User: The target is a GFA family protein from Pseudomonadota.

Target sequence: MRSSCLCGACAFNLPAPAGPITACHCTQCRKLSGHFSASFDVPETALVWESRGALAEFTTPGGGTRGFCRDCGSSLWFRAADGAFSVEAGGIDGPTGGHLAAHIFTADGGDYYSLDDGLPQFAGAEP

Starting minibinder: NNMSPEEEDALRQRKKKNVLKNMRILLRQIGEQAEIIKEHGPDSPEGQEAIEIIEALLEVLEKEKAIFDELSN

Here is the predicted structure of the unmutated complex.
Amino acid sequence: MRSSCLCGACAFNLPAPAGPITACHCTQCRKLSGHFSASFDVPETALVWESRGALAEFTTPGGGTRGFCRDCGSSLWFRAADGAFSVEAGGIDGPTGGHLAAHIFTADGGDYYSLDDGLPQFAGAEP
Amino acid sequence: NNMSPEEEDALRQRKKKNVLKNMRILLRQIGEQAEIIKEHGPDSPEGQEAIEIIEALLEVLEKEKAIFDELSN
């Protein structure tokens, strides 16, 4: 399946279907996405880039790195300091074949929404 | 770098755990493609596509194993 940013300057392919999609409500994810991040784990080595000339990276003091398009701002992926890698489900062109499976860091969620989908909720990180 | 030996080893162990998680993800995806082959047959268009995907996933799995071996040395 293919991921791309809004303007098309960043695009890559990865294996389908998406694994379990996790919604992260932490303050960092909310600031970066404008709401919450919804992502699934995939080995970074499984990505095959079509175009990444506009790919920008931002590394936090905690050592996590986020990939985004410098031209349009689309958030694309996250790499933890230990190499754990995830792709934003919202960037997938067409069906993901996956489903939202859990909410994490719900203690940091915005006051403007509630979670009524019956999925597992974790106040902090999932084990 | 400024990490202590204990911090460096802890990070290396976390990286090894992540590679094992990646290998489990790849093995699950291979298993899902194998079910497509079983359902449609290896000579069907779906079965042939699944075989090609498995071959690509096996190449990625070899890369992950090489990373694990490097972290173990």
């Amino acid at each position: 399946m293919r991921s791309s940013c809004l303007c098309g300057a960043c695009a890559f392919n990865l294996p389908a279907p998406a694994g379990p999609i996790t919604a992260c409500h932490c303050t960092q994810c909310r600031k970066l996405s404008g709401h919450f991040s919804a992502s699934f784990d995939v080995p970074e080595t499984a990505l095959v880039w079509e175009s990444r000339g506009a790919l920008a990276e931002f590394t936090t003091p905690g050592g996590g790195t986020r990939g985004f398009c410098r031209d349009c701002g689309s958030s694309l992926w996250f790499r933890a300091a230990d190499g754990a890698f995830s792709v934003e489900a919202g960037g997938i062109d067409g069906p993901t074949g996956g489903h939202l499976a859990a909410h994490i860091f719900t203690a940091d969620g915005g006051d403007y929404y509630s979670l009524d989908d019956g999925l597992p909720q974790f106040a902090g990180a999932e084990p | 770098n400024n990490m202590s030996p204990e911090e460096e080893d802890a990070l290396r162990q976390r990286k090894k755990k992540n590679v094992l998680k990646n290998m489990r993800i790849l093995l699950r995806q291979i298993g899902e493609q194998a079910e497509i082959i079983k359902e449609h047959g290896p000579d069907s268009p779906e079965g042939q596509e699944a075989i090609e995907i498995i071959e690509a996933l096996l190449e990625v799995l070899e890369k992950e194993k090489a990373i694990f071996d490097e972290l173990s040395n």

Advisor: All structures and binding outcomes here are computed predictions, not measurements.

User: In the first round, could V to T at position 60 plus I to H at position 67 give the binder a tighter hold?

Advisor: No, the predicted hold is far looser. The binder's V60 rests against target T45 and A46, while its I67 grazes T45. The variant has no reliable placement. Losing hydrophobic packing may be responsible, but neither substitution is tested alone.

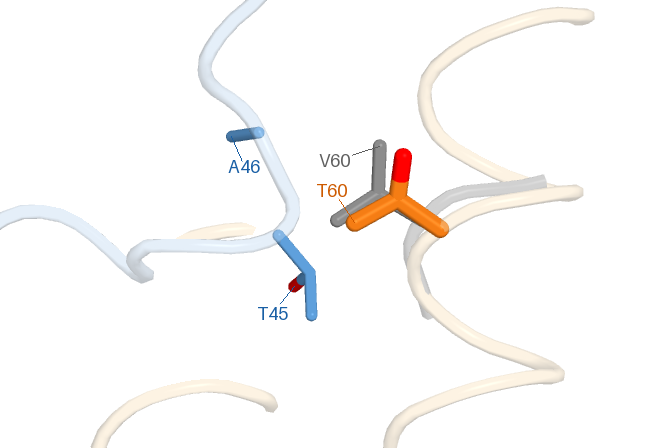
V to T at position 60, with the old side chain gray, the new one orange, and target T45 and A46 blue. Each close-up shows one of several predicted models, with close polar atoms joined by dashes; only those that persist from model to model count as bonds in the text.

User: Is K to M at position 16 plus I to M at position 25 an upgrade?

Advisor: Yes, it's a predicted upgrade, and both carry forward. Position 16 has no lasting target contact either way, and position 25 meets target D41 before and after. The contacts don't reveal which substitution helps.

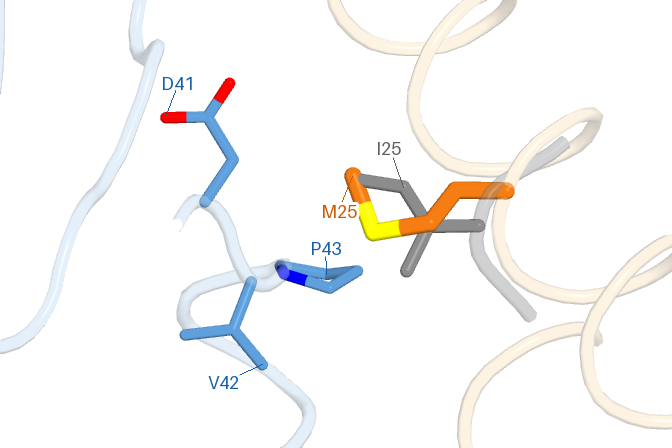
I to M at position 25, beside target D41, V42 and P43.

User: Does M to L at position 25 sacrifice binding strength?

Advisor: Yes, predicted strength drops, so methionine stays. It presses against target D41, whereas leucine only brushes D41, V42 and P43. The longer, more flexible side chain probably reaches this surface better.

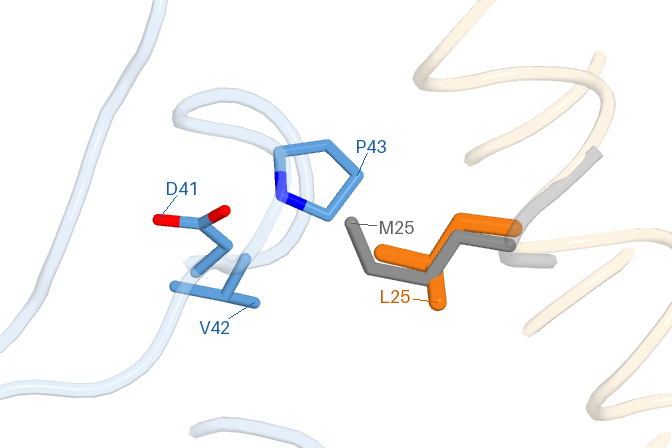
M to L at position 25, beside target D41, V42 and P43.

User: True or false: M to I at position 23 would outperform the best design so far.

Advisor: True, it is expected to bind better, and it is kept. Neither residue steadily touches the target, so the benefit may be indirect, perhaps through how the binder's helices fit together.

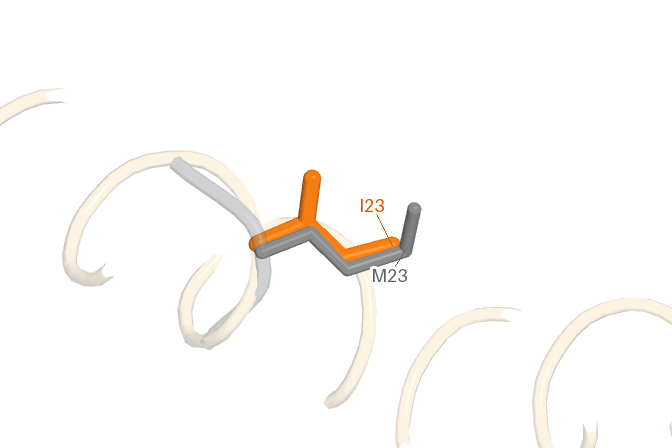
M to I at position 23, with no target residue close enough to show.

User: Does binding survive N to E at position 18 intact?

Advisor: No, predicted binding weakens. The binder's N18 hydrogen-bonds to the backbone of target G83 and lies against A84. Glutamate keeps the A84 contact but loses the bond and brings negative charge near target D82, which likely repels it.

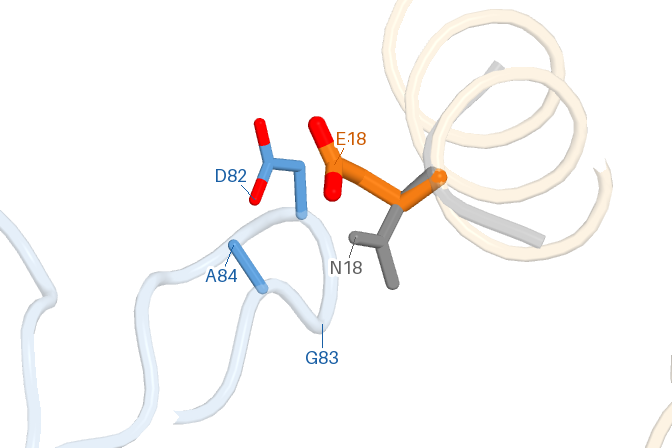
N to E at position 18, near target D82, G83 and A84.

User: Could E to D at position 64 tighten the hold?

Advisor: No, the modelled hold is much looser. The binder's E64 leans on target P43 and hydrogen-bonds to T45, while the variant finds no convincing pose. Aspartate has the same charge but is one carbon shorter, suggesting that reach matters.

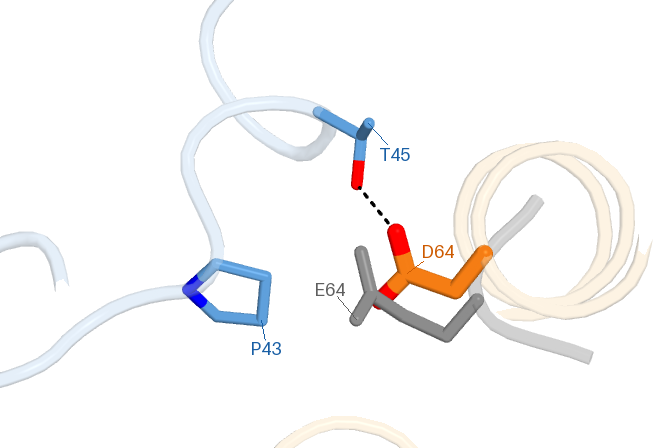
E to D at position 64, near target P43 and T45.

User: Is R to K at position 14 an upgrade?

Advisor: No, it's a sideways move in the predictions, so arginine stays. Arginine skims target A81 and D82, and lysine skims only D82. Both are positive, and this peripheral site seems to accept either.

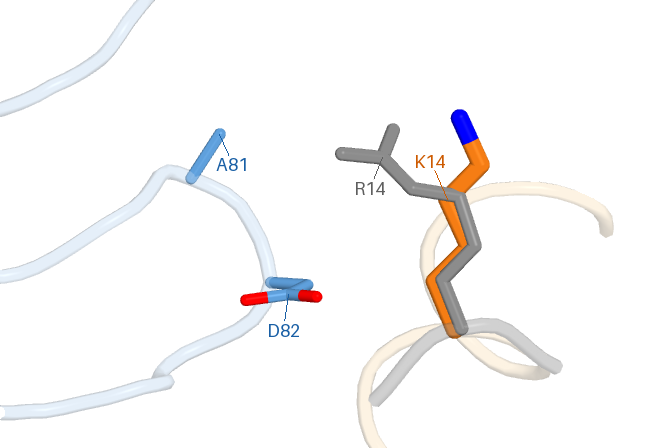
R to K at position 14, near target A81 and D82.

User: Does N to Q at position 18 plus K to R at position 63 sacrifice strength?

Advisor: No, computed strength is preserved, though neither is adopted. Glutamine sits against target G83 and A84 without asparagine's backbone hydrogen bond. Arginine keeps lysine's contact with target T45 and adds a hydrogen bond to its backbone. Elsewhere, binder K21 loses its salt bridge to target D41, and binder V60 loses contact with T45. Gains and losses may cancel.

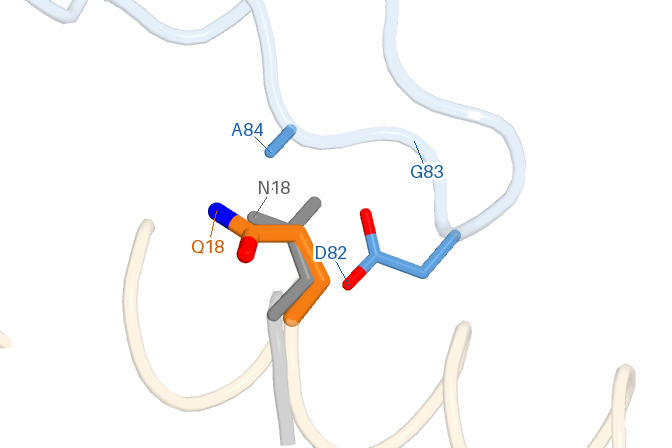
N to Q at position 18, near target D82, G83 and A84.

User: True or false: N to V at position 18 would outperform the best design so far.

Advisor: False, the two are predicted to tie, and asparagine remains. Valine gives up the hydrogen bond to target G83 but nestles against D82 and A84, while binder M25 gains contact with target V42. Packing apparently can make up for that bond.

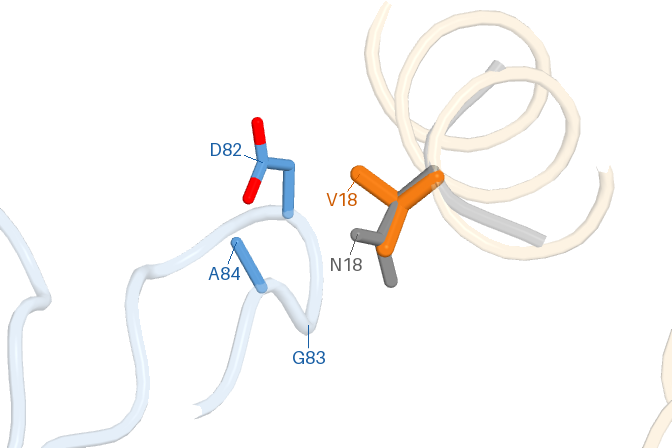
N to V at position 18, near target D82, G83 and A84.

User: Does binding survive Q to E at position 13 plus M to L at position 25 intact?

Advisor: No, it is expected to weaken. Neither residue at position 13 engages the target consistently. Leucine trades methionine's packing against target D41 and P43 for glancing contact with D41, V42 and P43. It hurts on its own too, making it the likelier cause.

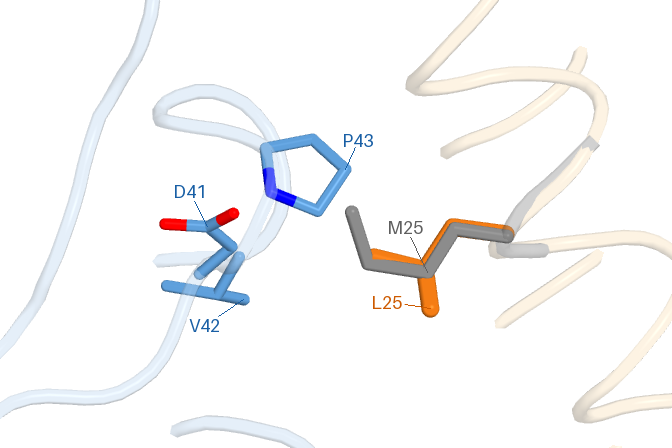
M to L at position 25, beside target D41, V42 and P43.

User: Could N to D at position 22 give a tighter hold?

Advisor: No, the predicted hold is far looser. Both residues lie against target P43. Binder M25 gains contact with target V42, and binder V60 loses target T45, but these shifts hardly explain so large a drop. The added negative charge may be unwelcome on a surface that includes target D41.

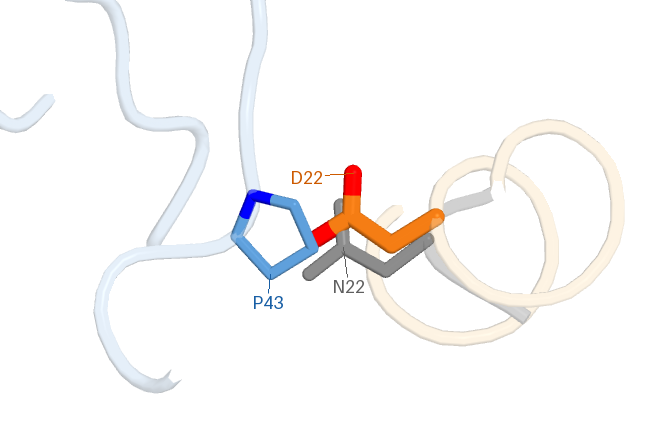
N to D at position 22, beside target P43.

User: Is A to Q at position 56 an upgrade?

Advisor: Yes, it's a computed upgrade, and it joins the best design so far. Alanine just reaches target P15, while glutamine lightly touches both L14 and P15. Its length may help cover the interface's edge, though such faint contacts are a thin explanation.

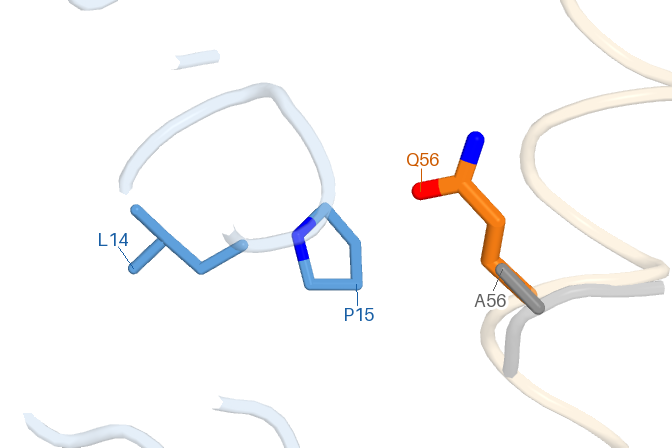
A to Q at position 56, near target L14 and P15.

User: Does K to I at position 15 plus E to D at position 64 sacrifice strength?

Advisor: Yes, predicted strength falls sharply. Beforehand, binder K15 rests on target D82, and binder E64 engages target P43 and T45. Afterwards, the binder cannot be placed with confidence. Aspartate at 64 does comparable damage alone, so this round says little about position 15.

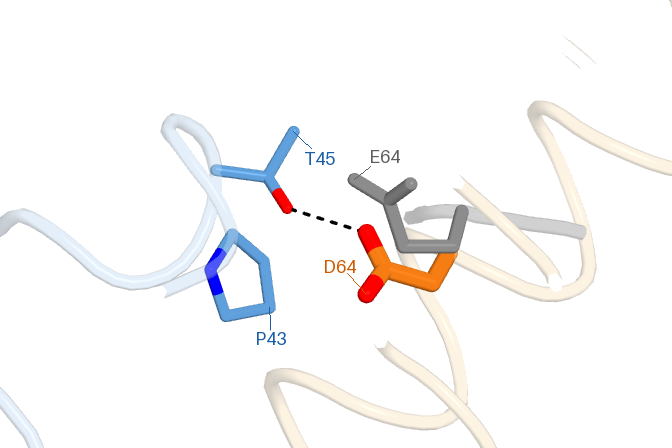
E to D at position 64, near target P43 and T45.

User: True or false: Q to K at position 48 would outperform the best design so far.

Advisor: False, modelled binding is about equal, so glutamine stays. Neither side chain keeps contact with the target, which probably leaves the new charge little to act on.

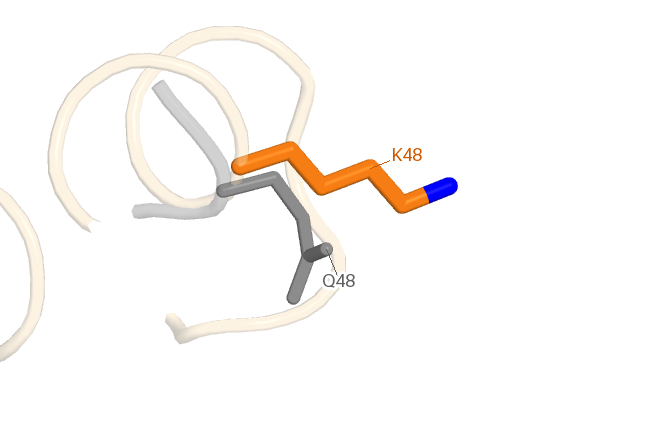
Q to K at position 48, with no target residue close enough to show.

User: Does binding survive L to G at position 26 plus Q to R at position 56 intact?

Advisor: No, predicted binding weakens greatly. Glycine removes leucine's packing against target P43, and binder E64 loses that proline too. Arginine replaces glutamine's light touch on target L14 and P15 with a hydrogen bond to the backbone of A46. Lost packing and glycine's tendency to loosen helices may outweigh that bond, but the two substitutions aren't separated.

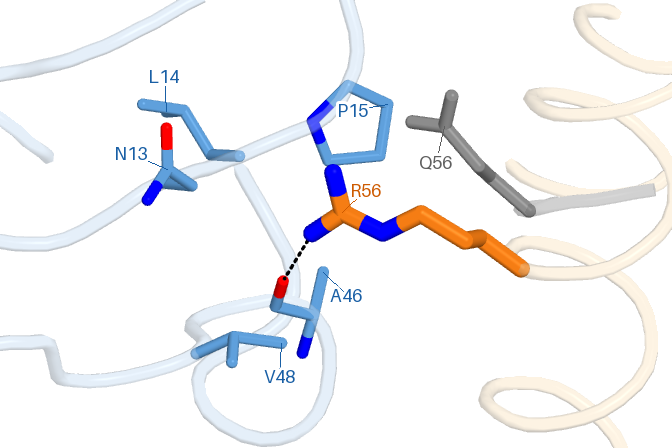
Q to R at position 56, among target N13, L14, P15, A46 and V48.

User: Could R to L at position 14 plus I to V at position 53 tighten the hold?

Advisor: No, a much looser hold is predicted. Binder R14 only grazes target D82, as binder I53 does target A16, yet the variant has no dependable pose. Those slight contacts don't explain the drop, though losing a positive charge near D82 could contribute.

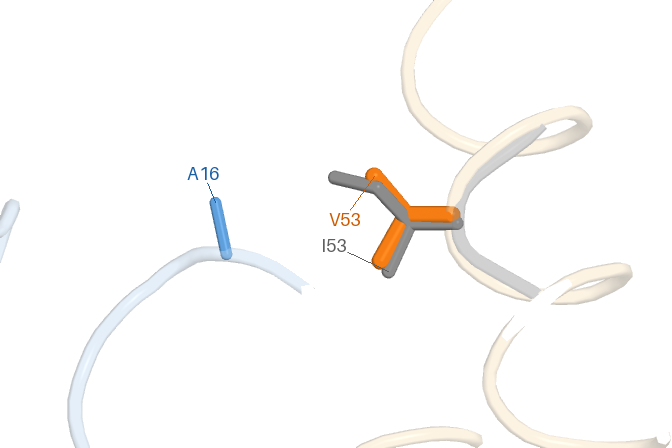
I to V at position 53, overlaid on the earlier design's pose near target A16.

User: Is E to F at position 64 an upgrade?

Advisor: No, it's a large predicted downgrade, with no trustworthy bound arrangement. Phenylalanine cannot reproduce glutamate's hydrogen bond to target T45, and its ring may fit poorly beside P43. Since aspartate also fares badly, the site seems to need both length and polarity.

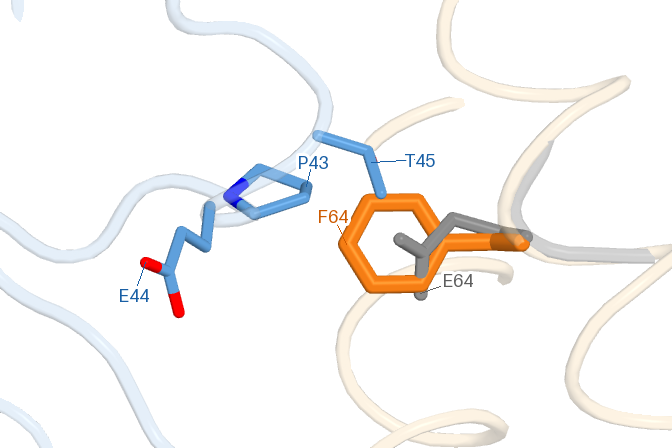
E to F at position 64, overlaid on the earlier design's pose near target P43, E44 and T45.

User: Does N to Y at position 18 sacrifice strength?

Advisor: Yes, computed strength declines. Tyrosine lies against target G83 and A84, swapping asparagine's hydrogen bond to the G83 backbone for one to the F85 backbone. The contacts don't clearly account for the loss, but the ring may be too bulky here.

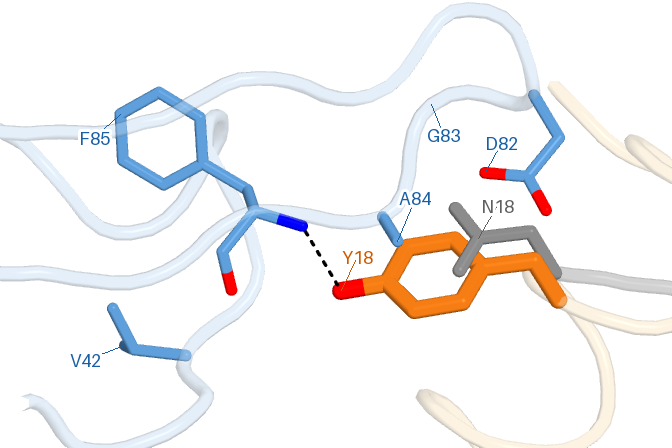
N to Y at position 18, among target V42, D82, G83, A84 and F85.

User: Which design is best overall, and what does this target want from a binder?

Advisor: The best combines K to M at position 16, M to I at position 23, I to M at position 25 and A to Q at position 56. It is predicted to bind far better than the start, with a confidently modelled interface.

Final sequence: NNMSPEEEDALRQRKMKNVLKNIRMLLRQIGEQAEIIKEHGPDSPEGQEAIEIIEQLLEVLEKEKAIFDELSN

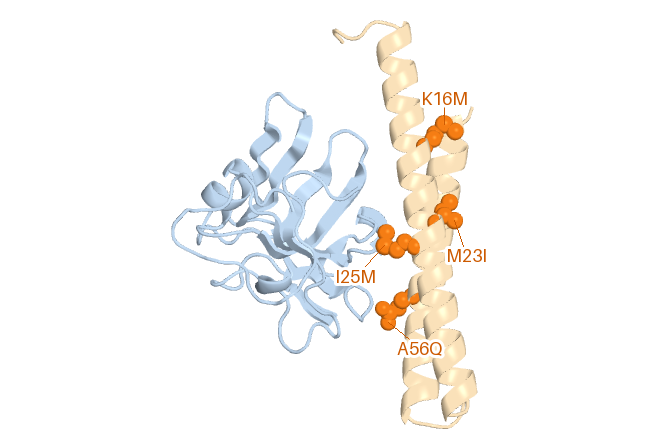
The final complex, with the target pale blue, the binder pale orange and the substituted side chains as orange spheres.

The predictions favor two helices packed around target P43. On the binder's first helix, that means neutral N22, long, flexible M25 and hydrophobic L26, with positive K15 and K21 meeting target D82 and D41, respectively. Position 18 suits a modest, uncharged side chain, such as asparagine or valine, beside target A84.

On the second helix, they favor hydrophobic L57 against target P15 and V60 against target P43, T45 and A46. Binder K63 also rests on T45, and E64 supplies the reach to hydrogen-bond to it. Binder I23 and Q56 help despite little or no direct contact.

The predictions argue against negative charge at positions 18 and 22, tyrosine at 18, leucine at 25, and a shorter or aromatic side chain at 64. Threonine at 60, glycine at 26 and leucine at 14 also look risky, though each appears only alongside another substitution.